# Fitting a nanobody to a loop on Death-on-curing protein

How do you grip a patch that is part grease and part charge? This site on the Death-on-curing protein from Allobranchiibius combined a largely hydrophobic loop with helices bearing both acidic and basic residues. A nanobody had to cover the nonpolar surface without stranding polar groups.

Target: MNDDEPTEFLTLEDILAVGKAYLGRRPQVRDYGILEAAAGRPRAVVFGEPVYPDIHFKAGALLHSLVKGHALVDGNKRLGLGALRLFYALNGFTVIADDDQKFELVMDVAEGRLVAVEDIAARLEKFARHS

Starting nanobody: QVKLEESGGGLVQAGGSLRLSCAASERTVSILQTAWFRQAPGAEREFVAVIYRGADKTYYADSVKGRFTISRDNAKVTVYLQMNNLKREDTAVYFCAVLVEVEKGKGPGLKIYWGQGTQVTVSS

Structure prediction before any mutation:
């Protein structure tokens, strides 16, 4: 259906900007390499095909890396949520989940209850709607 | 460490069918994709088909489209390659490969594991 449209991916600069917006201050970055890896993960290709096959898998990979990667001194969960919202918005989606649903998702990822990107993507598919 | 077992290869006449199986010995790994490759004598290993876990998406090389079908069982442990209307040109060693997401340092990494291969020979 819309799998043929080019995905718009976040850059490191996008992640830092959304971090500033969501934290209300410039992010205190412990490891820029982790942020760069998080930005790159959704676009990975192996066997000549995308590793993350649709927008929700790509979003799940981004969220997982930002939440679990501990790239910031503080605010990794809020960064992950902010980056997730920006990623969806760039690609024509709106996050429709309420605050409790978003918090629960982020905590499940952060605390290791939700690990596989496949499972994160399944939940995200319920949380986002094409605008 | 993931160990893969391919089976189902053999000798078949042109126009016939074979079903290859690829089973992973480790159940705790996060397998993202399972693919089949093949290598004829003196040739480079070439892509045949790939199936995604959880997304129900498949992709095929042009040379096998419409003849080969990749699928998986309900447990998502075994991946199959159904090969129909086999041609002499399909003769090769077929390799299963899995793409696994592994914990590496401070974040996830990707690793490919290859099976040992199973011979498919298509006679005239």
């Amino acid at each position: 259906m819309n799998d043929d449209e080019p995905t718009e991916f976040l850059t490191l600069e996008d992640i830092l900007a959304v971090g500033k917006a969501y934290l209300g201050r410039r992010p205190q970055v412990r490891d820029y390499g982790i942020l760069e890896a998080a930005a790159g993960r959704p676009r990975a290709v192996v066997f000549g095909e995308p590793v993350y096959p649709d927008i929700h898998f790509k979003a799940g990979a981004l969220l997982h890396s930002l939440v679990k990667g501990h790239a910031l001194v503080d605010g990794n969960k809020r960064l992950g949520l902010g980056a997730l919202r920006l990623f969806y918005a760039l690609n024509g989606f709106t996050v429709i989940a309420d605050d409790d649903q978003k918090f629960e998702l982020v905590m499940d990822v952060a605390e290791g209850r939700l690990v596989a990107v496949e499972d994160i993507a399944a939940r995200l598919e319920k949380f986002a709607r094409h605008s | 460490q993931v160990k893969l077992e391919e089976s189902g290869g053999g000798l078949v006449q042109a126009g016939g069918s074979l079903r290859l199986s690829c089973a992973a010995s480790e159940r705790t790994v996060s397998i993202l994709q399972t693919a089949w490759f093949r290598q004829a004598p003196g040739a480079e290993r070439e892509f045949v088909a790939v199936i995604y876990r959880g997304a129900d998406k498949t992709y095929y090389a042009d040379s096998v489209k419409g003849r080969f079908t990749i699928s998986r069982d309900n447990a998502k442990v075994t991946v199959y390659l159904q090969m129909n209307n086999l041609k002499r040109e399909d003769t090769a060693v077929y390799f299963c490969a899995v793409l696994v997401e592994v914990e590496k340092g401070k974040g996830p990494g990707l690793k490919i594991y290859w099976g040992q291969g199973t011979q498919v020979t298509v006679s005239s």

All structures and binding outcomes here were computed, not measured. Numbering is sequential along each chain, not by an antibody scheme. Each candidate was made from, and compared with, the best design so far, called the template.

## L110P and I112T

Our model suggested that L110P with I112T greatly hindered recognition of the target. In CDR3, L110 had rested on target V51, and I112 on target V46 and F47. The candidate had no reliable pose, perhaps because it lost hydrophobic cover or because proline distorted the loop. The template stayed.

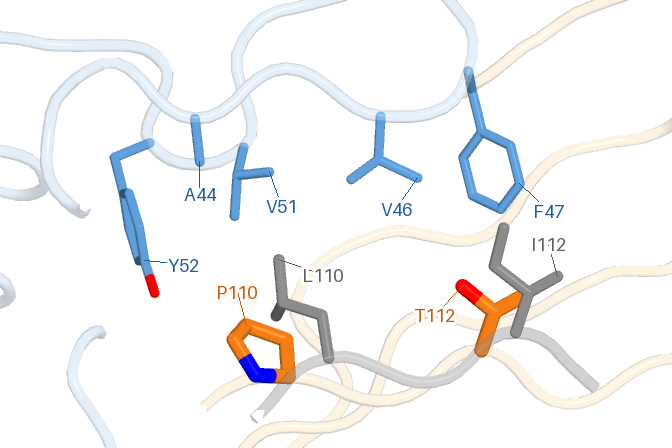
L110P and I112T near target V46, F47 and V51, with old side chains gray, new ones orange and target residues blue. The close-ups each come from a single predicted structure, whose polar contacts are dashed; only those that persist from model to model count as bonds in the text.

## L99N

With L99N in CDR3, predicted affinity improved sharply. Leucine had touched target V46 and V51, whereas asparagine touched V46 and F47. Binder Q33 also moved its hydrogen bond from the backbone of target P50 to that of V46, and settled against F47 and V51. That rearrangement may explain how a polar residue helped on a greasy surface. L99N entered the template.

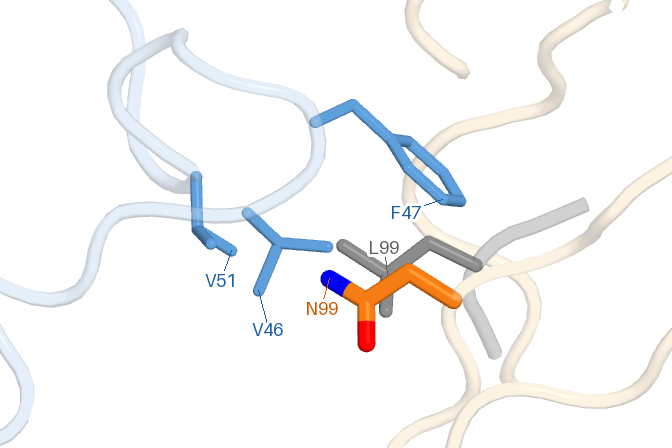
L99N beside target V46, F47 and V51.

## Y52W, Y59W and K106I

Together, Y52W, Y59W and K106I left the modelled hold neither tighter nor looser. In CDR2, W52 kept the hydrogen bond to target P50's backbone and added one to V51's, while W59 gained one to target E49. In CDR3, I106 gave up lysine's salt bridge with target D31. Gains and losses may have cancelled, and none was kept.

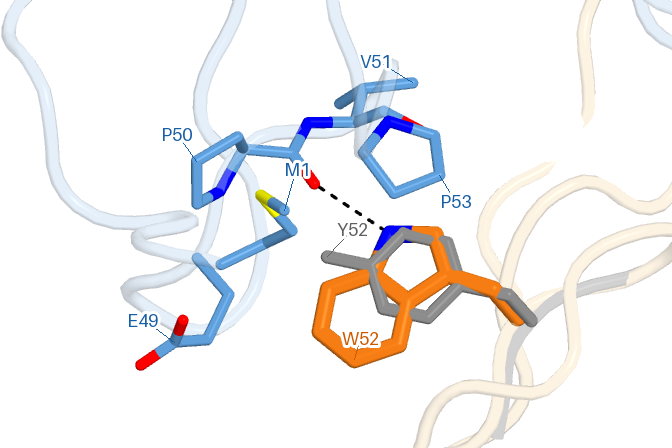
Y52W among target E49, P50, V51 and P53.

## K106R, G107L and P108V

In predicted binding, K106R, G107L and P108V were an improvement over the template. At this stretch of CDR3, arginine lay against target I34, G69 and H70, though near the like charge of R30. Leucine reached target I34 where glycine had made no lasting contact, and valine took over proline's place on R41. Extra nonpolar contact plausibly helped, and all three were carried forward.

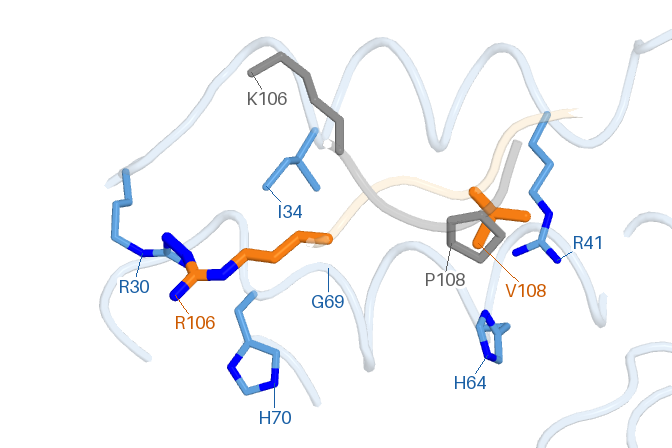
K106R and P108V near target R30, I34, R41, G69 and H70, with the old binder overlaid on the new pose.

## V98P

Our model suggested that V98P severely impaired recognition. This CDR3 valine had only grazed target F47, yet the candidate lacked a dependable pose. Proline removes a backbone hydrogen bond donor and may have disturbed the strand supporting the loop. V98 remained.

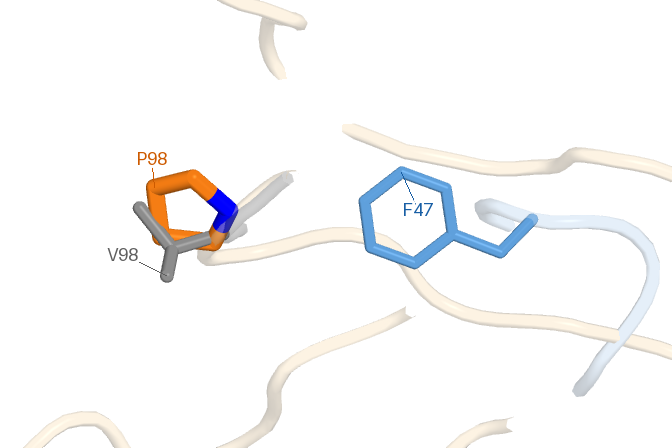
V98P near target F47, with the variant overlaid on the earlier pose.

## A35V

Predicted affinity fell steeply with A35V in CDR1. Both side chains touched target F47, but with valine present, binder Q33 left F47 and traded its hydrogen bond to target V46 for one to P50. The extra bulk probably crowded a snug fit, so alanine stayed.

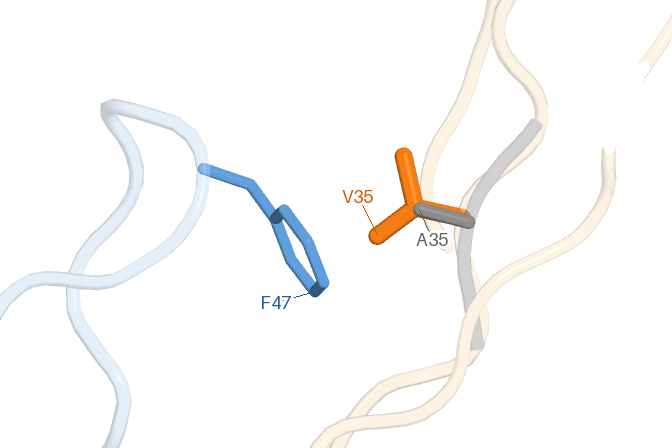
A35V against target F47.

## Y52A and E101D

Y52A with E101D made the computed hold far looser. Binder Y52 had lain across target P50, V51 and P53, hydrogen bonding to P50's backbone. Binder E101, in CDR3, had formed a salt bridge with target R41 and a hydrogen bond to the target's own Y52. Neither shorter replacement kept a stable contact, and the pose shifted. Either could have been responsible, and both were dropped.

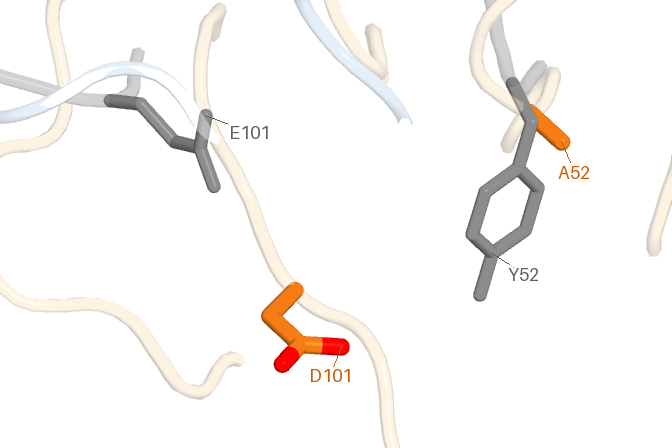
Y52A and E101D, with the old binder overlaid on the new pose and no target residue close enough to draw.

## R106K

R106K was neither a gain nor a loss in predicted binding. Lysine still touched target I34 and G69, losing both the H70 contact and the close approach to R30. This suggested that the earlier triple replacement owed more to positions 107 and 108. The template kept arginine.

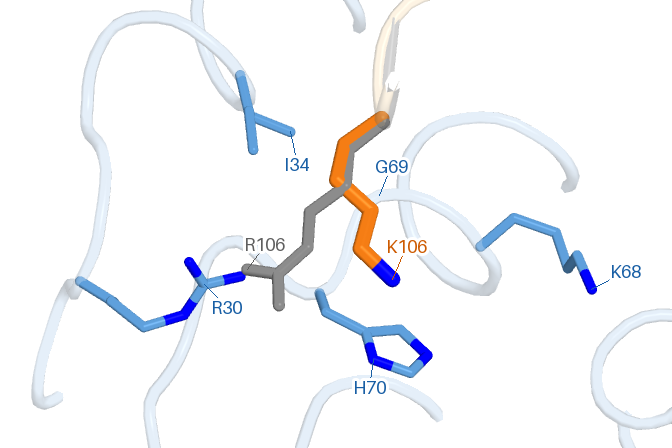
R106K near target R30, I34, G69 and H70.

## Y52F

Our model suggested that Y52F strongly hindered recognition. Phenylalanine preserved the ring's contacts with target P50, V51 and P53, but lost the hydrogen bond to P50's backbone. Tyrosine and tryptophan had both supplied that bond, so the position appeared to need a donor as well as a ring. Tyrosine was retained.

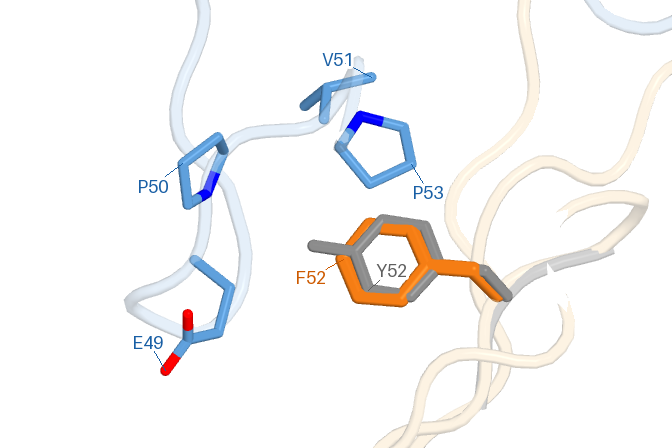
Y52F beside target E49, P50, V51 and P53.

## Q33Y

Expected affinity worsened greatly with Q33Y in CDR1. Glutamine had hydrogen bonded to target V46's backbone while lying against F47, and with tyrosine no credible pose emerged. A rigid ring probably could not fit where the slender amide had reached. Q33 stayed.

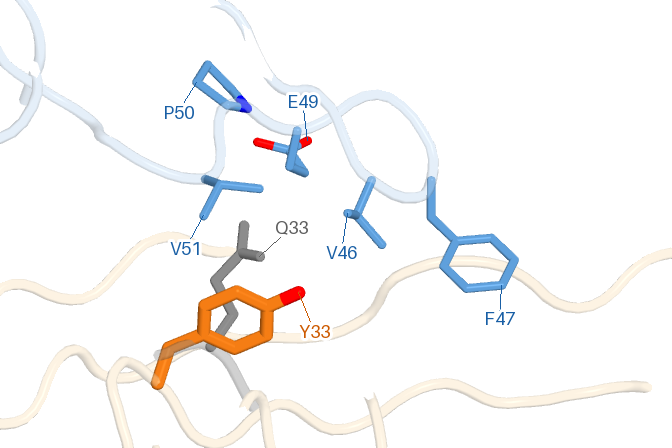
Q33Y near target V46, F47, P50 and V51.

## A55V and T58S

A55V with T58S, both in CDR2, tightened the modelled hold. Valine covered target P53 and F57 as alanine had, presumably more fully, while position 58 had no consistent contact before or after. Binder V50 also met target F47. Valine was the likelier contributor, though it was not tested alone. Both joined the template.

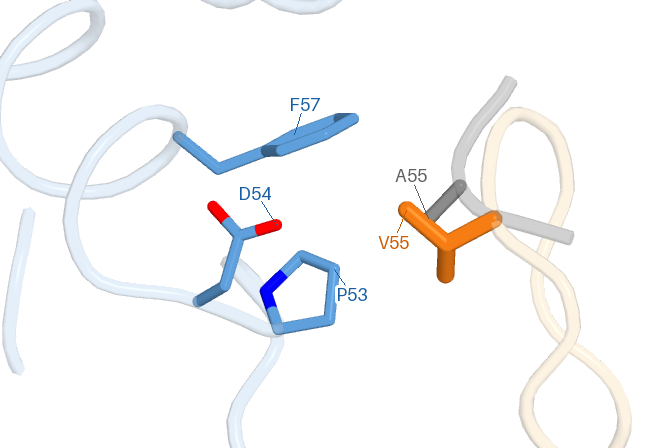
A55V beside target P53, D54 and F57.

## G54H

In predicted binding, G54H in CDR2 was a step forward. Glycine had scarcely reached target F57 and E118. Histidine pressed against both and hydrogen bonded to E118, although binder R53 lost its salt bridge there. A polar ring seemed well suited to this aromatic and acidic pair, and H54 was adopted.

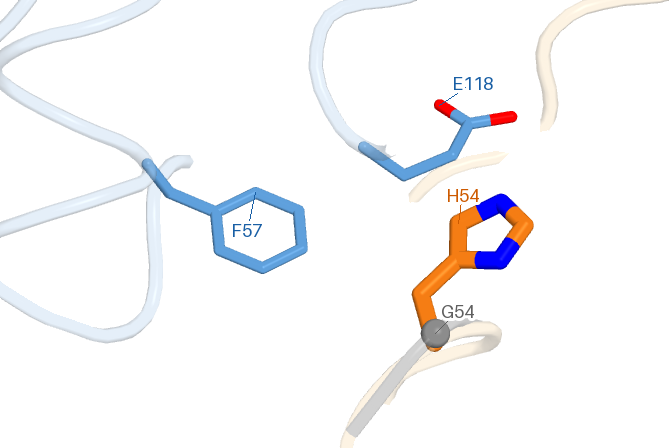
G54H with target F57 and E118.

## L32M

Our model suggested that L32M in CDR1 left recognition essentially unchanged. Leucine had touched target Y52, and methionine additionally reached target V51, F57 and V117. The contacts did not explain why this wider reach brought no benefit. Leucine remained.

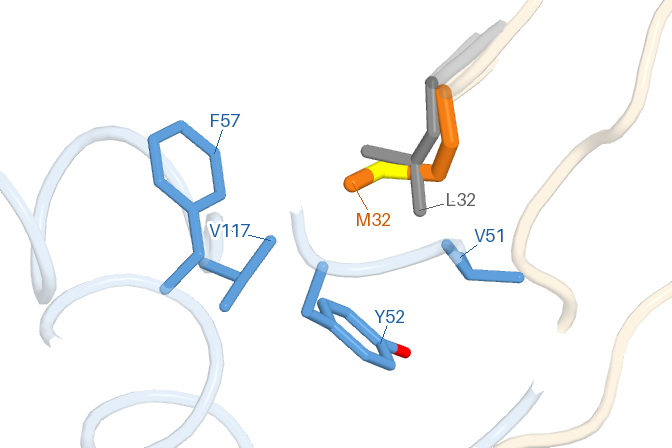
L32M among target V51, Y52, F57 and V117.

## V55K and N99L

Predicted affinity dropped sharply with V55K and N99L. Lysine kept the contacts with target P53 and F57 and added a salt bridge to D54. Leucine returned to target V46 and V51, and binder Q33 lost its hydrogen bond to V46. This mirrored the earlier result at position 99 and made the reversion the main suspect, without clearing lysine. Neither was kept.

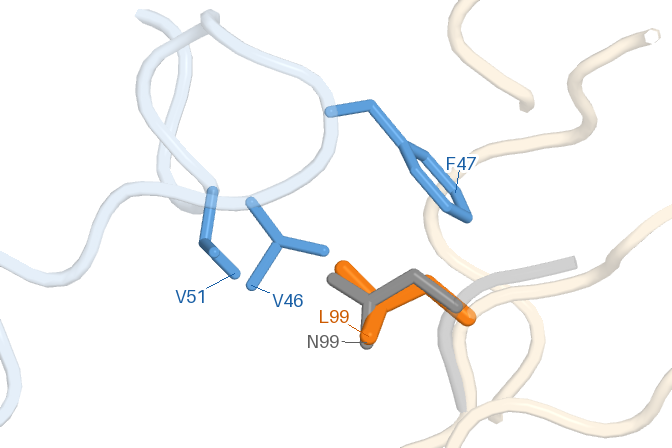
N99L beside target V46, F47 and V51.

## Y59N

Y59N in CDR2 left the computed hold about the same. Asparagine stayed against target E49 and added a hydrogen bond to it, perhaps offsetting the loss of the ring. The template was unchanged.

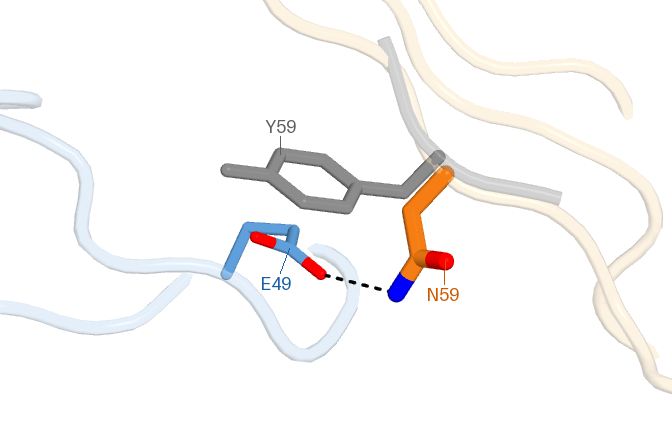
Y59N next to target E49.

## What this target wants

The best design carried G54H, A55V, T58S, L99N, K106R, G107L and P108V. It had a confidently modelled interface and was predicted to bind far better than the starting nanobody.

Final nanobody: QVKLEESGGGLVQAGGSLRLSCAASERTVSILQTAWFRQAPGAEREFVAVIYRHVDKSYYADSVKGRFTISRDNAKVTVYLQMNNLKREDTAVYFCAVNVEVEKGRLVGLKIYWGQGTQVTVSS

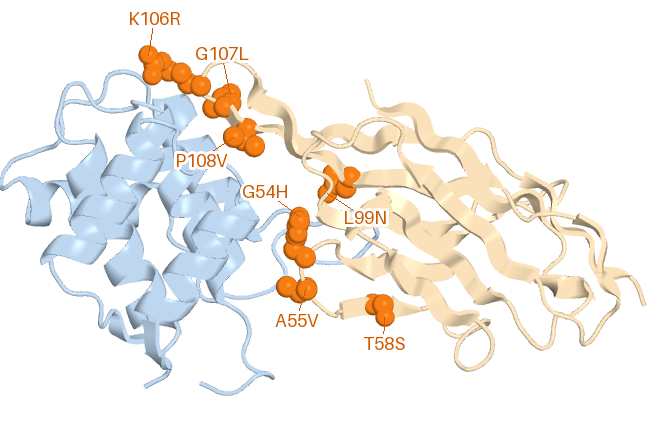
The final complex, with the target pale blue, the binder pale orange and side chains that differ from the start as orange spheres.

The predictions favored a close fit around target V46 and F47, with a small alanine at binder position 35, amides at 33 and 99, and nonpolar support from F37, V50, A97 and I112. They also favored hydrogen bonds to the target loop's backbone, from binder Q33 and from an aromatic donor at binder position 52.

Around that core, the preferred design placed histidine at 54 against target F57 and E118, valine at 55 over P53 and F57, and glutamate at 101 opposite R41. Nonpolar residues at binder positions 107, 108 and 110 covered target I34, R41 and V51, though these were only changed alongside other replacements. Binder positions 32, 59 and 106 looked more forgiving.

The predictions argued against added bulk at binder positions 33 and 35, leucine at 99, proline at 98 and losing the donor at 52. They also disfavored the pairs L110P with I112T and Y52A with E101D.